User: The target's only tryptophan lies on a strand in the site where a 72-residue minibinder is modelled. The target is a DNA-binding protein from Pseudomonadota, or possibly one domain of it.

Target sequence: MKKYTELDRIIMEKIGVTPIPFHLLFSHDDIPAECKKIAMKEGKSEPFRILDRRLQALRKAGNIRSTSKGWVRT

Starting binder: SDEESIKLLTKSVPKIAVTYTKLLLKEYPGKGGIEKAKKLVRKKIKEFKKEGAIRSQIYVAVYKKILEILSQ

In silico complex, binder last:
Amino acid sequence: MKKYTELDRIIMEKIGVTPIPFHLLFSHDDIPAECKKIAMKEGKSEPFRILDRRLQALRKAGNIRSTSKGWVRT
Amino acid sequence: SDEESIKLLTKSVPKIAVTYTKLLLKEYPGKGGIEKAKKLVRKKIKEFKKEGAIRSQIYVAVYKKILEILSQ
């Protein structure tokens, strides 16, 4: 809950009804910055890997779904 | 689905690589910064290849593309 709460919040703010692909999410300043902070705490993770993992977690939780054009809210 | 998310990530590889190259160059500014970035990228390629998972192979593709950009 604690270490990913802010990143997940920011991700959900940017994902709406219009599909948004991974690289556009990663191009916002706040998402790479939060990913970098978490990656440094974990020691070996890369920022874009952190984003990919959280997107998968949010998808499995039912909050978002993937489409051919990007991520959308469920 | 897992398959759809893998396809979406794979399709995004070139654009992820461009975006992350810009971030790496900000982290390694100045003379020799490109060579420091290349060194990190080569290290990450080896690490992800060892993992062997399909998403790790996509990450290898991202880093290989980054290496191409840094080498131009």
């Amino acid at each position: 809950m604690k270490k990913y709460t802010e990143l997940d919040r920011i991700i959900m703010e940017k994902i709406g009804v219009t599909p948004i692909p991974f690289h556009l999410l990663f191009s916002h300043d706040d998402i790479p910055a939060e990913c970098k902070k978490i990656a440094m705490k974990e020691g070996k993770s890369e920022p874009f890997r952190i984003l990919d993992r959280r997107l998968q977690a949010l998808r499995k939780a039912g909050n978002i779904r993937s489409t051919s054009k990007g991520w959308v809210r469920t | 689905s897992d398959e759809e998310s893998i396809k979406l990530l794979t399709k995004s590889v070139p654009k992820i690589a461009v975006t992350y190259t810009k971030l790496l160059l900000k982290e390694y500014p100045g003379k020799g910064g490109i060579e420091k970035a290349k060194k990190l990228v080569r290290k990450k390629i080896k690490e992800f290849k060892k993992e062997g998972a399909i998403r790790s192979q996509i990450y290898v593709a991202v880093y290989k593309k980054i290496l191409e950009i840094l080498s131009q």

How should I read each round of changes?

Advisor: Every structure and every shift in binding is a prediction, not a measurement. Each round is compared with the incumbent, the best design so far.

User: What about proline in place of binder Lys11, which grazes target Ser68 from helix 1?

Advisor: It is computed to be strongly unfavorable and is dropped. No reliable bound arrangement emerges, probably because proline, lacking a backbone amide hydrogen, disrupts the helix.

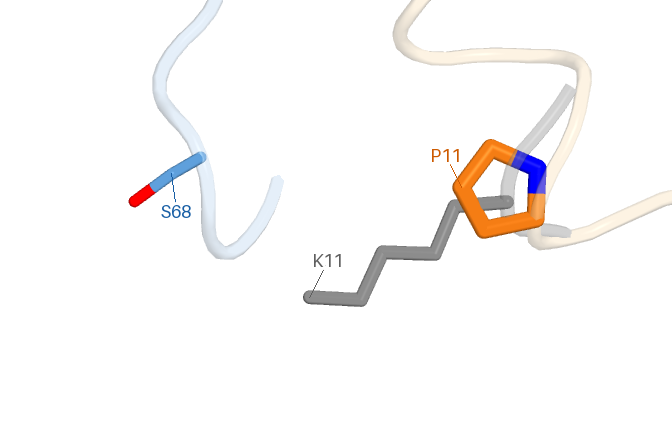
Proline (new side chain, orange) in place of Lys11 (old, gray), with Ser68 (target, blue). Here and below, any dashes link polar atoms that lie close in one sampled model; the text counts only contacts that most of the models share.

User: And glutamate in place of Ser12, on the same helix, which just reaches target Phe22 and His23?

Advisor: That is computed to be favorable and enters the incumbent. Glu12 rests against target Pro21 and Phe22, hydrogen bonding to the backbone of Phe22 and His23 and to the His23 side chain. A target helix begins there, so its exposed amides likely suit a carboxylate.

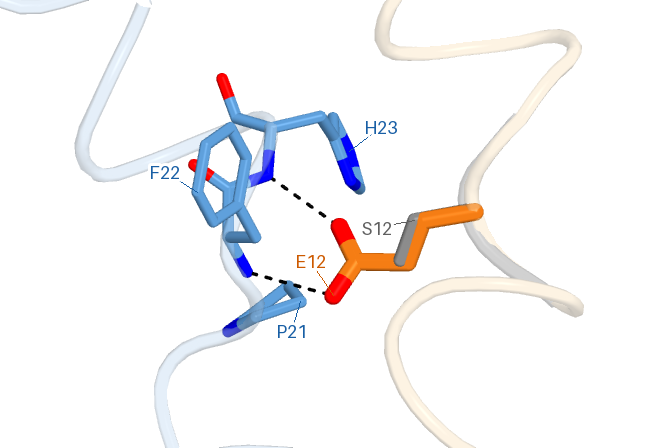
Glutamate in place of Ser12, with target Pro21, Phe22 and His23.

User: Farther along helix 1, Glu27 forms a salt bridge with target Lys36. What does glutamine in its place do?

Advisor: The change is computed to be neutral, so Glu27 stays. Gln27 hardly reaches the lysine, suggesting that this bridge contributes little.

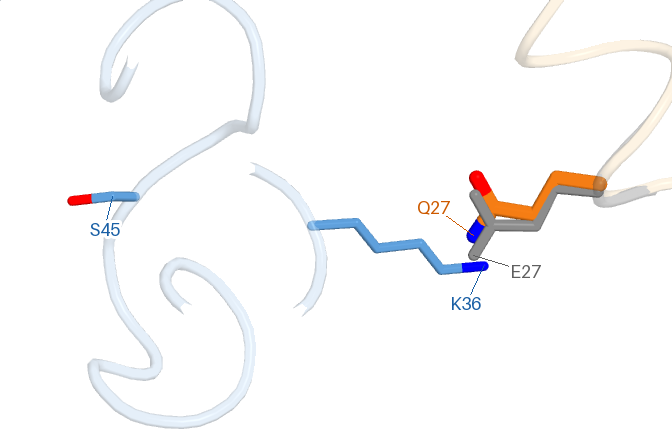
Glutamine in place of Glu27, with target Lys36 and Ser45.

User: How about tyrosine in place of binder Lys15, which lies against target His23?

Advisor: It is computed to be neutral too, and Lys15 remains. Tyr15 keeps that contact, while binder Glu12 gains packing against the histidine and Ile16 loses it, perhaps an even trade.

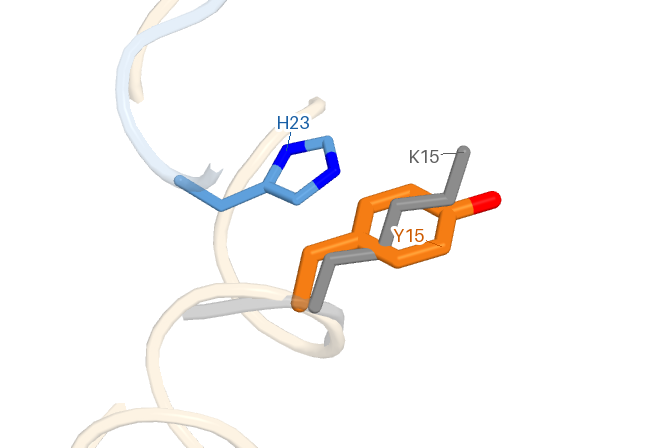
Tyrosine in place of Lys15, with target His23.

User: Suppose helix 1 takes aspartate in place of Glu4, lysine in place of Leu9 and leucine in place of Lys11. Leu9 sits against target Phe22, while Glu4 and Lys11 skim target Ser66 and Ser68, respectively.

Advisor: The set is computed to be strongly unfavorable and is discarded. Lys9 still meets target Phe22 and adds a salt bridge to Asp52, but binder Leu8 leaves target Trp71. Asp4 and Leu11 touch little or nothing. Burying a charge beside the phenylalanine may be costly, though no change is isolated.

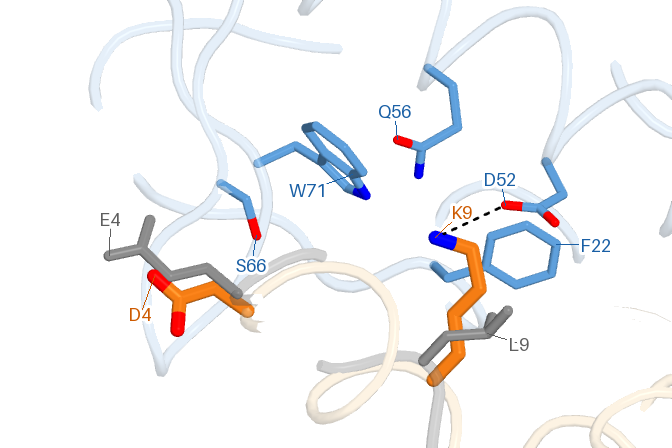
Lysine in place of Leu9 and aspartate in place of Glu4, with target Phe22, Asp52 and Ser66.

User: What about asparagine in place of Glu4, and tyrosine in place of both Leu9 and binder Phe48? The first two meet target Ser66 and Phe22 as before; the third, on helix 2, leans on target Glu46 and Arg49.

Advisor: These are computed to be highly unfavorable, leaving the incumbent unchanged. Tyr9 hydrogen bonds to target Asp52, and Tyr48 to target Glu46 and Arg49, yet binder Leu8 again loses target Trp71. Both rounds that replace Leu9 hint that added polar bonds cannot repay disturbed packing.

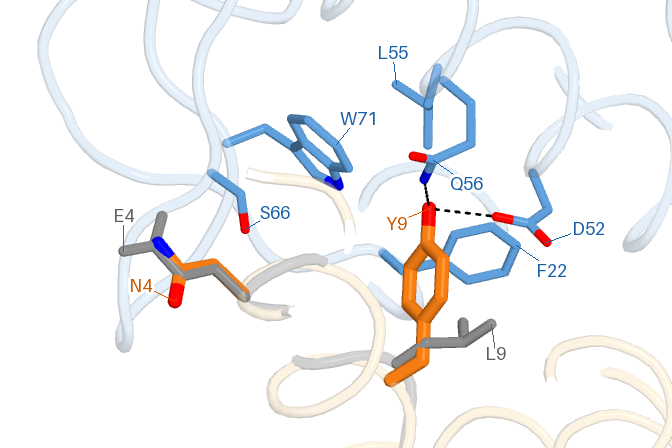
Tyrosine in place of Leu9 and asparagine in place of Glu4, with target Phe22, Asp52 and Ser66.

User: Next come phenylalanine in place of Tyr20, leucine in place of Glu27 and arginine in place of Glu51. Tyr20, on helix 1, touches target Phe26 and Phe48; Glu27 pairs with target Lys36, and Glu51, in a loop, with target Arg49.

Advisor: This round is computed to be strongly unfavorable and is set aside. Phe20 keeps both aromatic contacts and adds target Pro47, but both salt bridges disappear. Arg51 now lies near target Arg49, making repulsion one plausible cause.

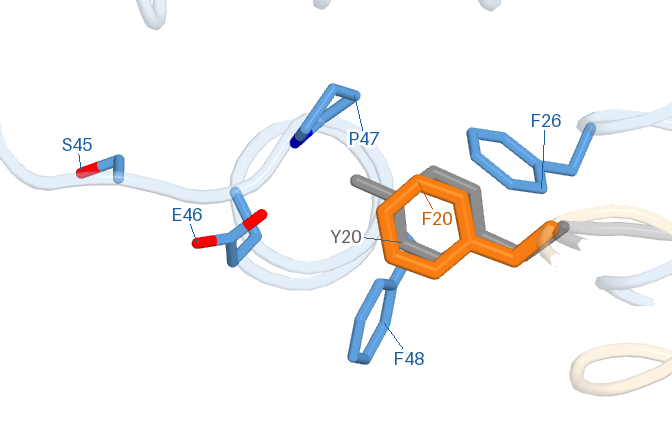
Phenylalanine in place of Tyr20, with target Phe26, Pro47 and Phe48.

User: Binder Ser5 hydrogen bonds to target Gln56 and rests on Trp71. What happens with glutamate in its place?

Advisor: The effect is computed to be neutral, so Ser5 stays. Glu5 keeps the tryptophan contact and exchanges the hydrogen bond for a salt bridge to target Arg59, while binder Leu8 slips off the tryptophan. The gains and losses may cancel.

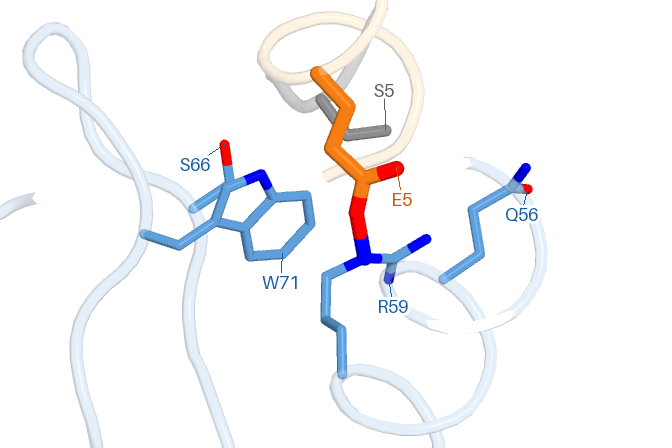
Glutamate in place of Ser5, with target Gln56, Arg59 and Trp71.

User: And threonine in place of Glu4, methionine in place of Ser5 and arginine in place of Glu12? In order, the old residues graze target Ser66, contact Gln56 and Trp71, and bond to Phe22 and His23.

Advisor: Together they are computed to be very unfavorable, and none is kept. The complex is too uncertain to assign contacts. Arginine cannot accept the backbone hydrogen bonds that Glu12 does, which may explain part of the loss.

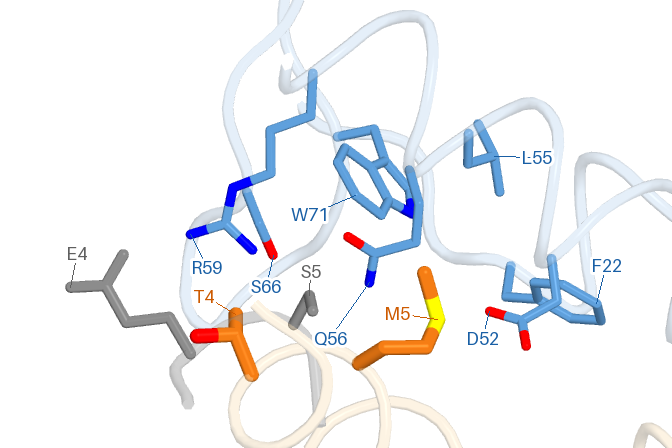
Methionine in place of Ser5 and threonine in place of Glu4, with target Gln56, Ser66 and Trp71.

User: On helix 2, what about glutamine in place of binder Lys44, which forms a salt bridge with target Glu46?

Advisor: It is computed to be favorable, and Gln44 joins Glu12 in the incumbent. Glutamine still lies against target Glu46, without the bridge. The contacts do not explain the gain.

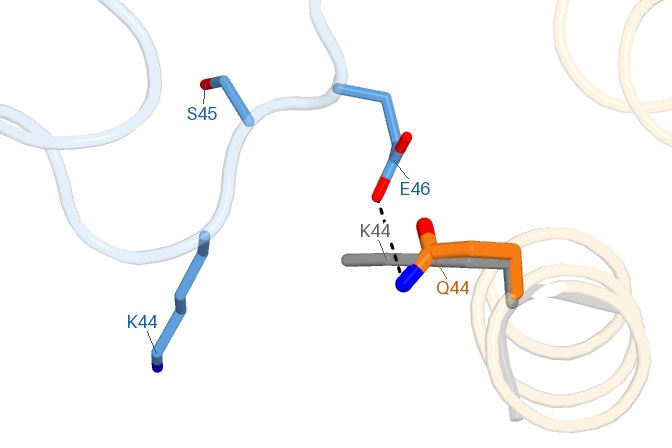
Glutamine in place of binder Lys44, with target Lys44, Ser45 and Glu46.

User: What about glutamate in place of Leu23, which meets target Phe26 and Pro32 from helix 1?

Advisor: That is computed to be strongly unfavorable, so leucine stays. Glu23 keeps the proline contact but loses the phenylalanine. This nonpolar patch probably offers a carboxylate nothing in return for shedding water.

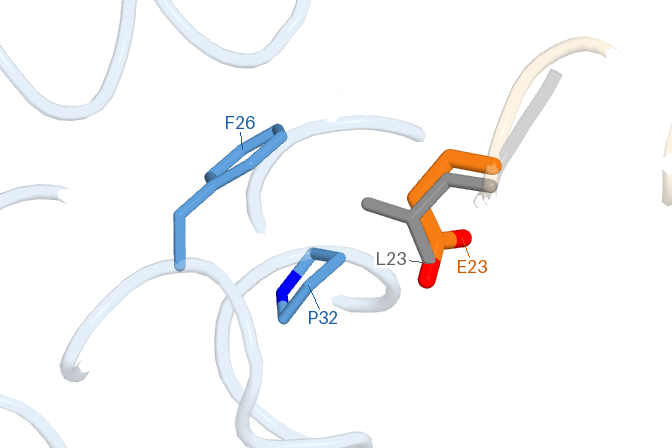
Glutamate in place of Leu23, with target Phe26 and Pro32.

User: Suppose that same change comes with glutamate in place of Gln44, which touches target Glu46, and phenylalanine in place of Tyr59. From helix 3, Tyr59 lies against target Phe48, Arg49 and Asp52, hydrogen bonding to the last.

Advisor: The trio is computed to be strongly unfavorable and is dropped. Glu23 again misses target Phe26, Glu44 bonds to target Ser45 but approaches the like-charged Glu46, and Phe59 packs without the hydrogen bond. Glu23 could account for the loss, leaving the hydroxyl's value uncertain.

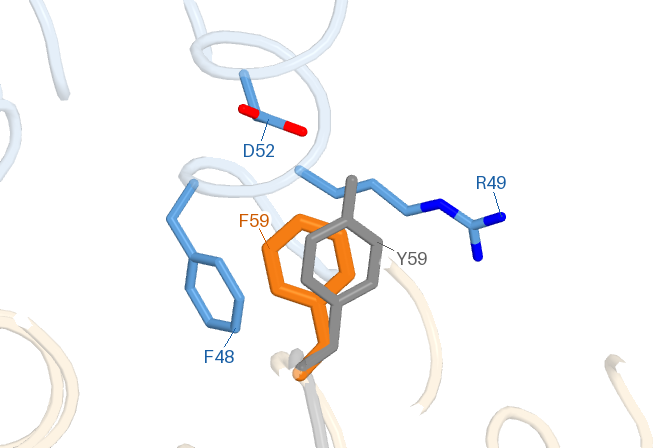
Phenylalanine in place of Tyr59, with target Phe48, Arg49 and Asp52.

User: How about serine in place of Lys11, alanine in place of Tyr20 and glutamine in place of Glu51? Lys11 grazes target Ser68, Tyr20 contacts target Phe26 and Phe48 and hydrogen bonds to Glu46, and Glu51 pairs with target Arg49.

Advisor: This combination is computed to be favorable, and all three enter the incumbent. Ser11 and Gln51 make no lasting contact, and Ala20 scarcely reaches the two rings. However, binder Ile16 gains target Phe26, Leu23 gains target Pro47, and Arg55 bonds to target Gln56, while some packing against target His23, Ser27 and Glu46 goes. A smaller residue 20 may let its neighbors settle closer, though this round cannot assign credit.

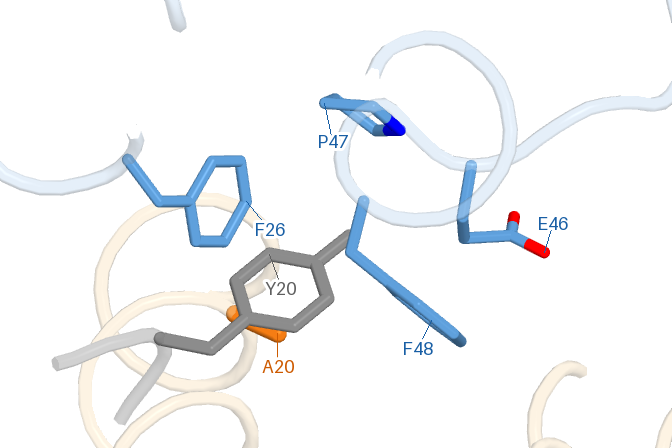
Alanine in place of Tyr20, with target Phe26, Glu46, Pro47 and Phe48.

User: Binder Gln44 now only brushes target Glu46 and Arg49. What does glutamate in its place do alone?

Advisor: It is computed to be neutral, and Gln44 remains. Glu44 forms a salt bridge with target Arg49 and binder Ser5 gains a backbone hydrogen bond with target Ser66, but binder Tyr63 loses its bond to target Glu46, possibly offsetting them.

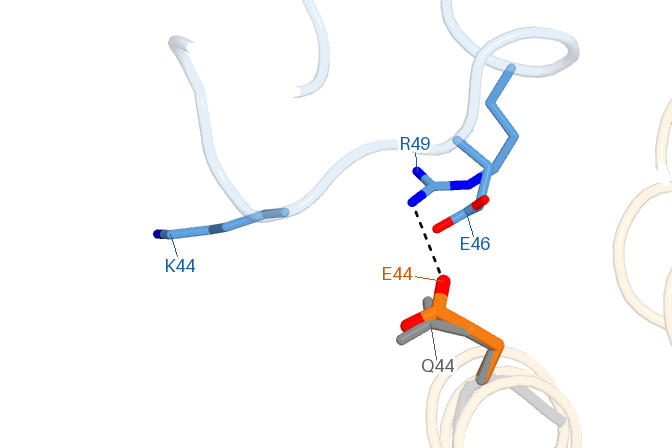
Glutamate in place of binder Gln44, with target Glu46 and Arg49.

User: And tyrosine in place of binder Ala20, which lightly touches target Phe26 and Phe48?

Advisor: The reversal is computed to be unfavorable, so alanine stays. Tyr20 packs against target Phe26, Pro47 and Phe48 and bonds to the Ser45 backbone, but binder Ile16 loses both rings and Leu23 loses the proline. With position 20 isolated, the likely lesson is that a bulky residue can gain contacts at its neighbors' expense.

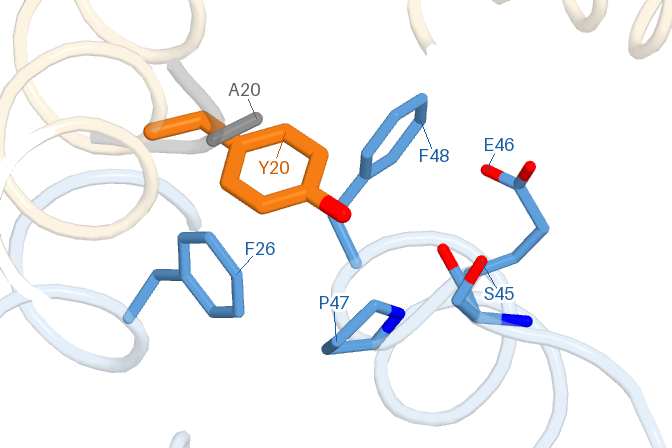
Tyrosine in place of Ala20, with target Phe26, Ser45, Pro47 and Phe48.

User: What if tyrosine in place of Ala20 accompanies isoleucine in place of Ser11, which has no regular partner, and aspartate in place of Lys15, which touches target His23?

Advisor: That is computed to be strongly unfavorable and is not kept. Ile11 finds no partner and Asp15 still meets the histidine. Binder Ile16 again loses target Phe26 and Phe48, and Leu8 loses target Trp71. Tyrosine probably explains some of the cost; the rest cannot be apportioned.

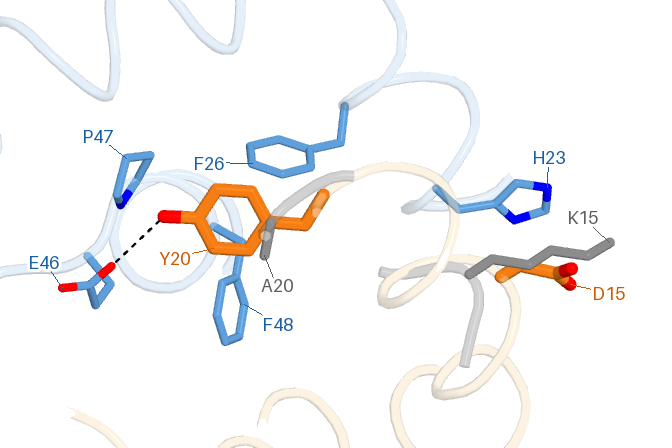
Tyrosine in place of Ala20 and aspartate in place of Lys15, with target His23, Phe26 and Phe48.

User: What about isoleucine in place of Lys65, on helix 3, which has no persistent target contact?

Advisor: The swap is computed to be neutral, and Lys65 stays. Isoleucine finds no partner either, presumably because the position lies outside the interface.

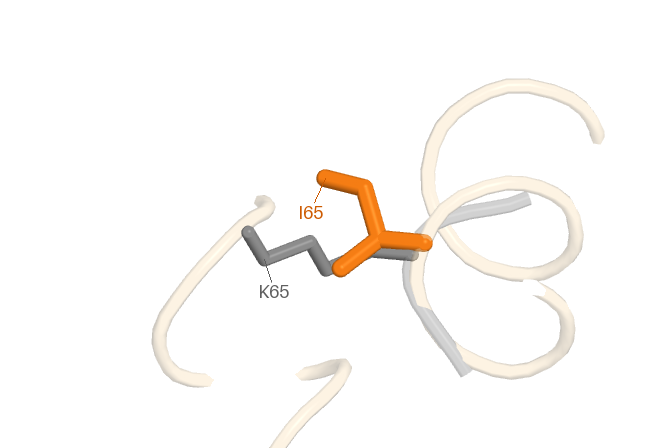
Isoleucine in place of Lys65, with no target residue near enough to draw.

User: And isoleucine in place of Lys65 together with tyrosine in place of Ala20 and glutamate in place of Gln44? The alanine skims target Phe26 and Phe48, the glutamine target Glu46 and Arg49.

Advisor: They are computed to be unfavorable, and the incumbent stands. Tyr20 covers target Phe26, Pro47 and Phe48, again at the expense of binder Ile16 and Leu23. Glu44 sits near the like-charged target Glu46, and binder Tyr63 loses its bond to target Arg49. The outcome resembles that of tyrosine alone, the likely main cause.

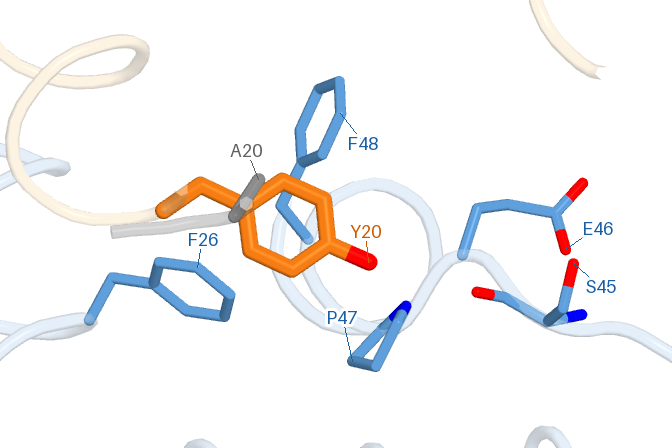
Tyrosine in place of Ala20, with target Phe26, Glu46, Pro47 and Phe48.

User: Which design is best overall?

Advisor: The incumbent carrying Ser11, Glu12, Ala20, Gln44 and Gln51 is computed to be far more favorable than the start, with a confidently predicted interface.

Its sequence: SDEESIKLLTSEVPKIAVTATKLLLKEYPGKGGIEKAKKLVRKQIKEFKKQGAIRSQIYVAVYKKILEILSQ

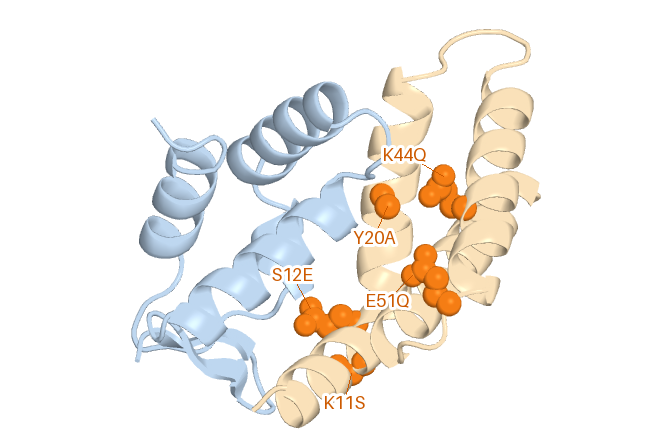
The whole final complex, with the target pale blue, the binder pale orange and side chains that differ from the start as orange spheres.

User: So what does this target want from a binder?

Advisor: The predictions favor nonpolar side chains over the target's aromatic rings: binder Leu8 on Trp71, Leu9 on Phe22, Ile16 across Phe22, Phe26 and Phe48, and Leu23 on Phe26. Binder Tyr59, Val62 and Tyr63 also cover target Phe48, although most of these positions are never changed alone.

They also favor glutamate at binder position 12, facing the start of a target helix, alanine over tyrosine at 20, and glutamine over lysine at 44. Binder Asp2 and Arg55 supply untested salt bridges to target Arg59 and Asp52, while positions 5, 15, 27 and 65 each tolerate a substitution.

They disfavor proline within helix 1, a negative charge at 23 and bulk at 20, and, less certainly, large polar residues at 9 and arginine at 12 or 51. An extra salt bridge or hydrogen bond does not by itself improve predicted binding.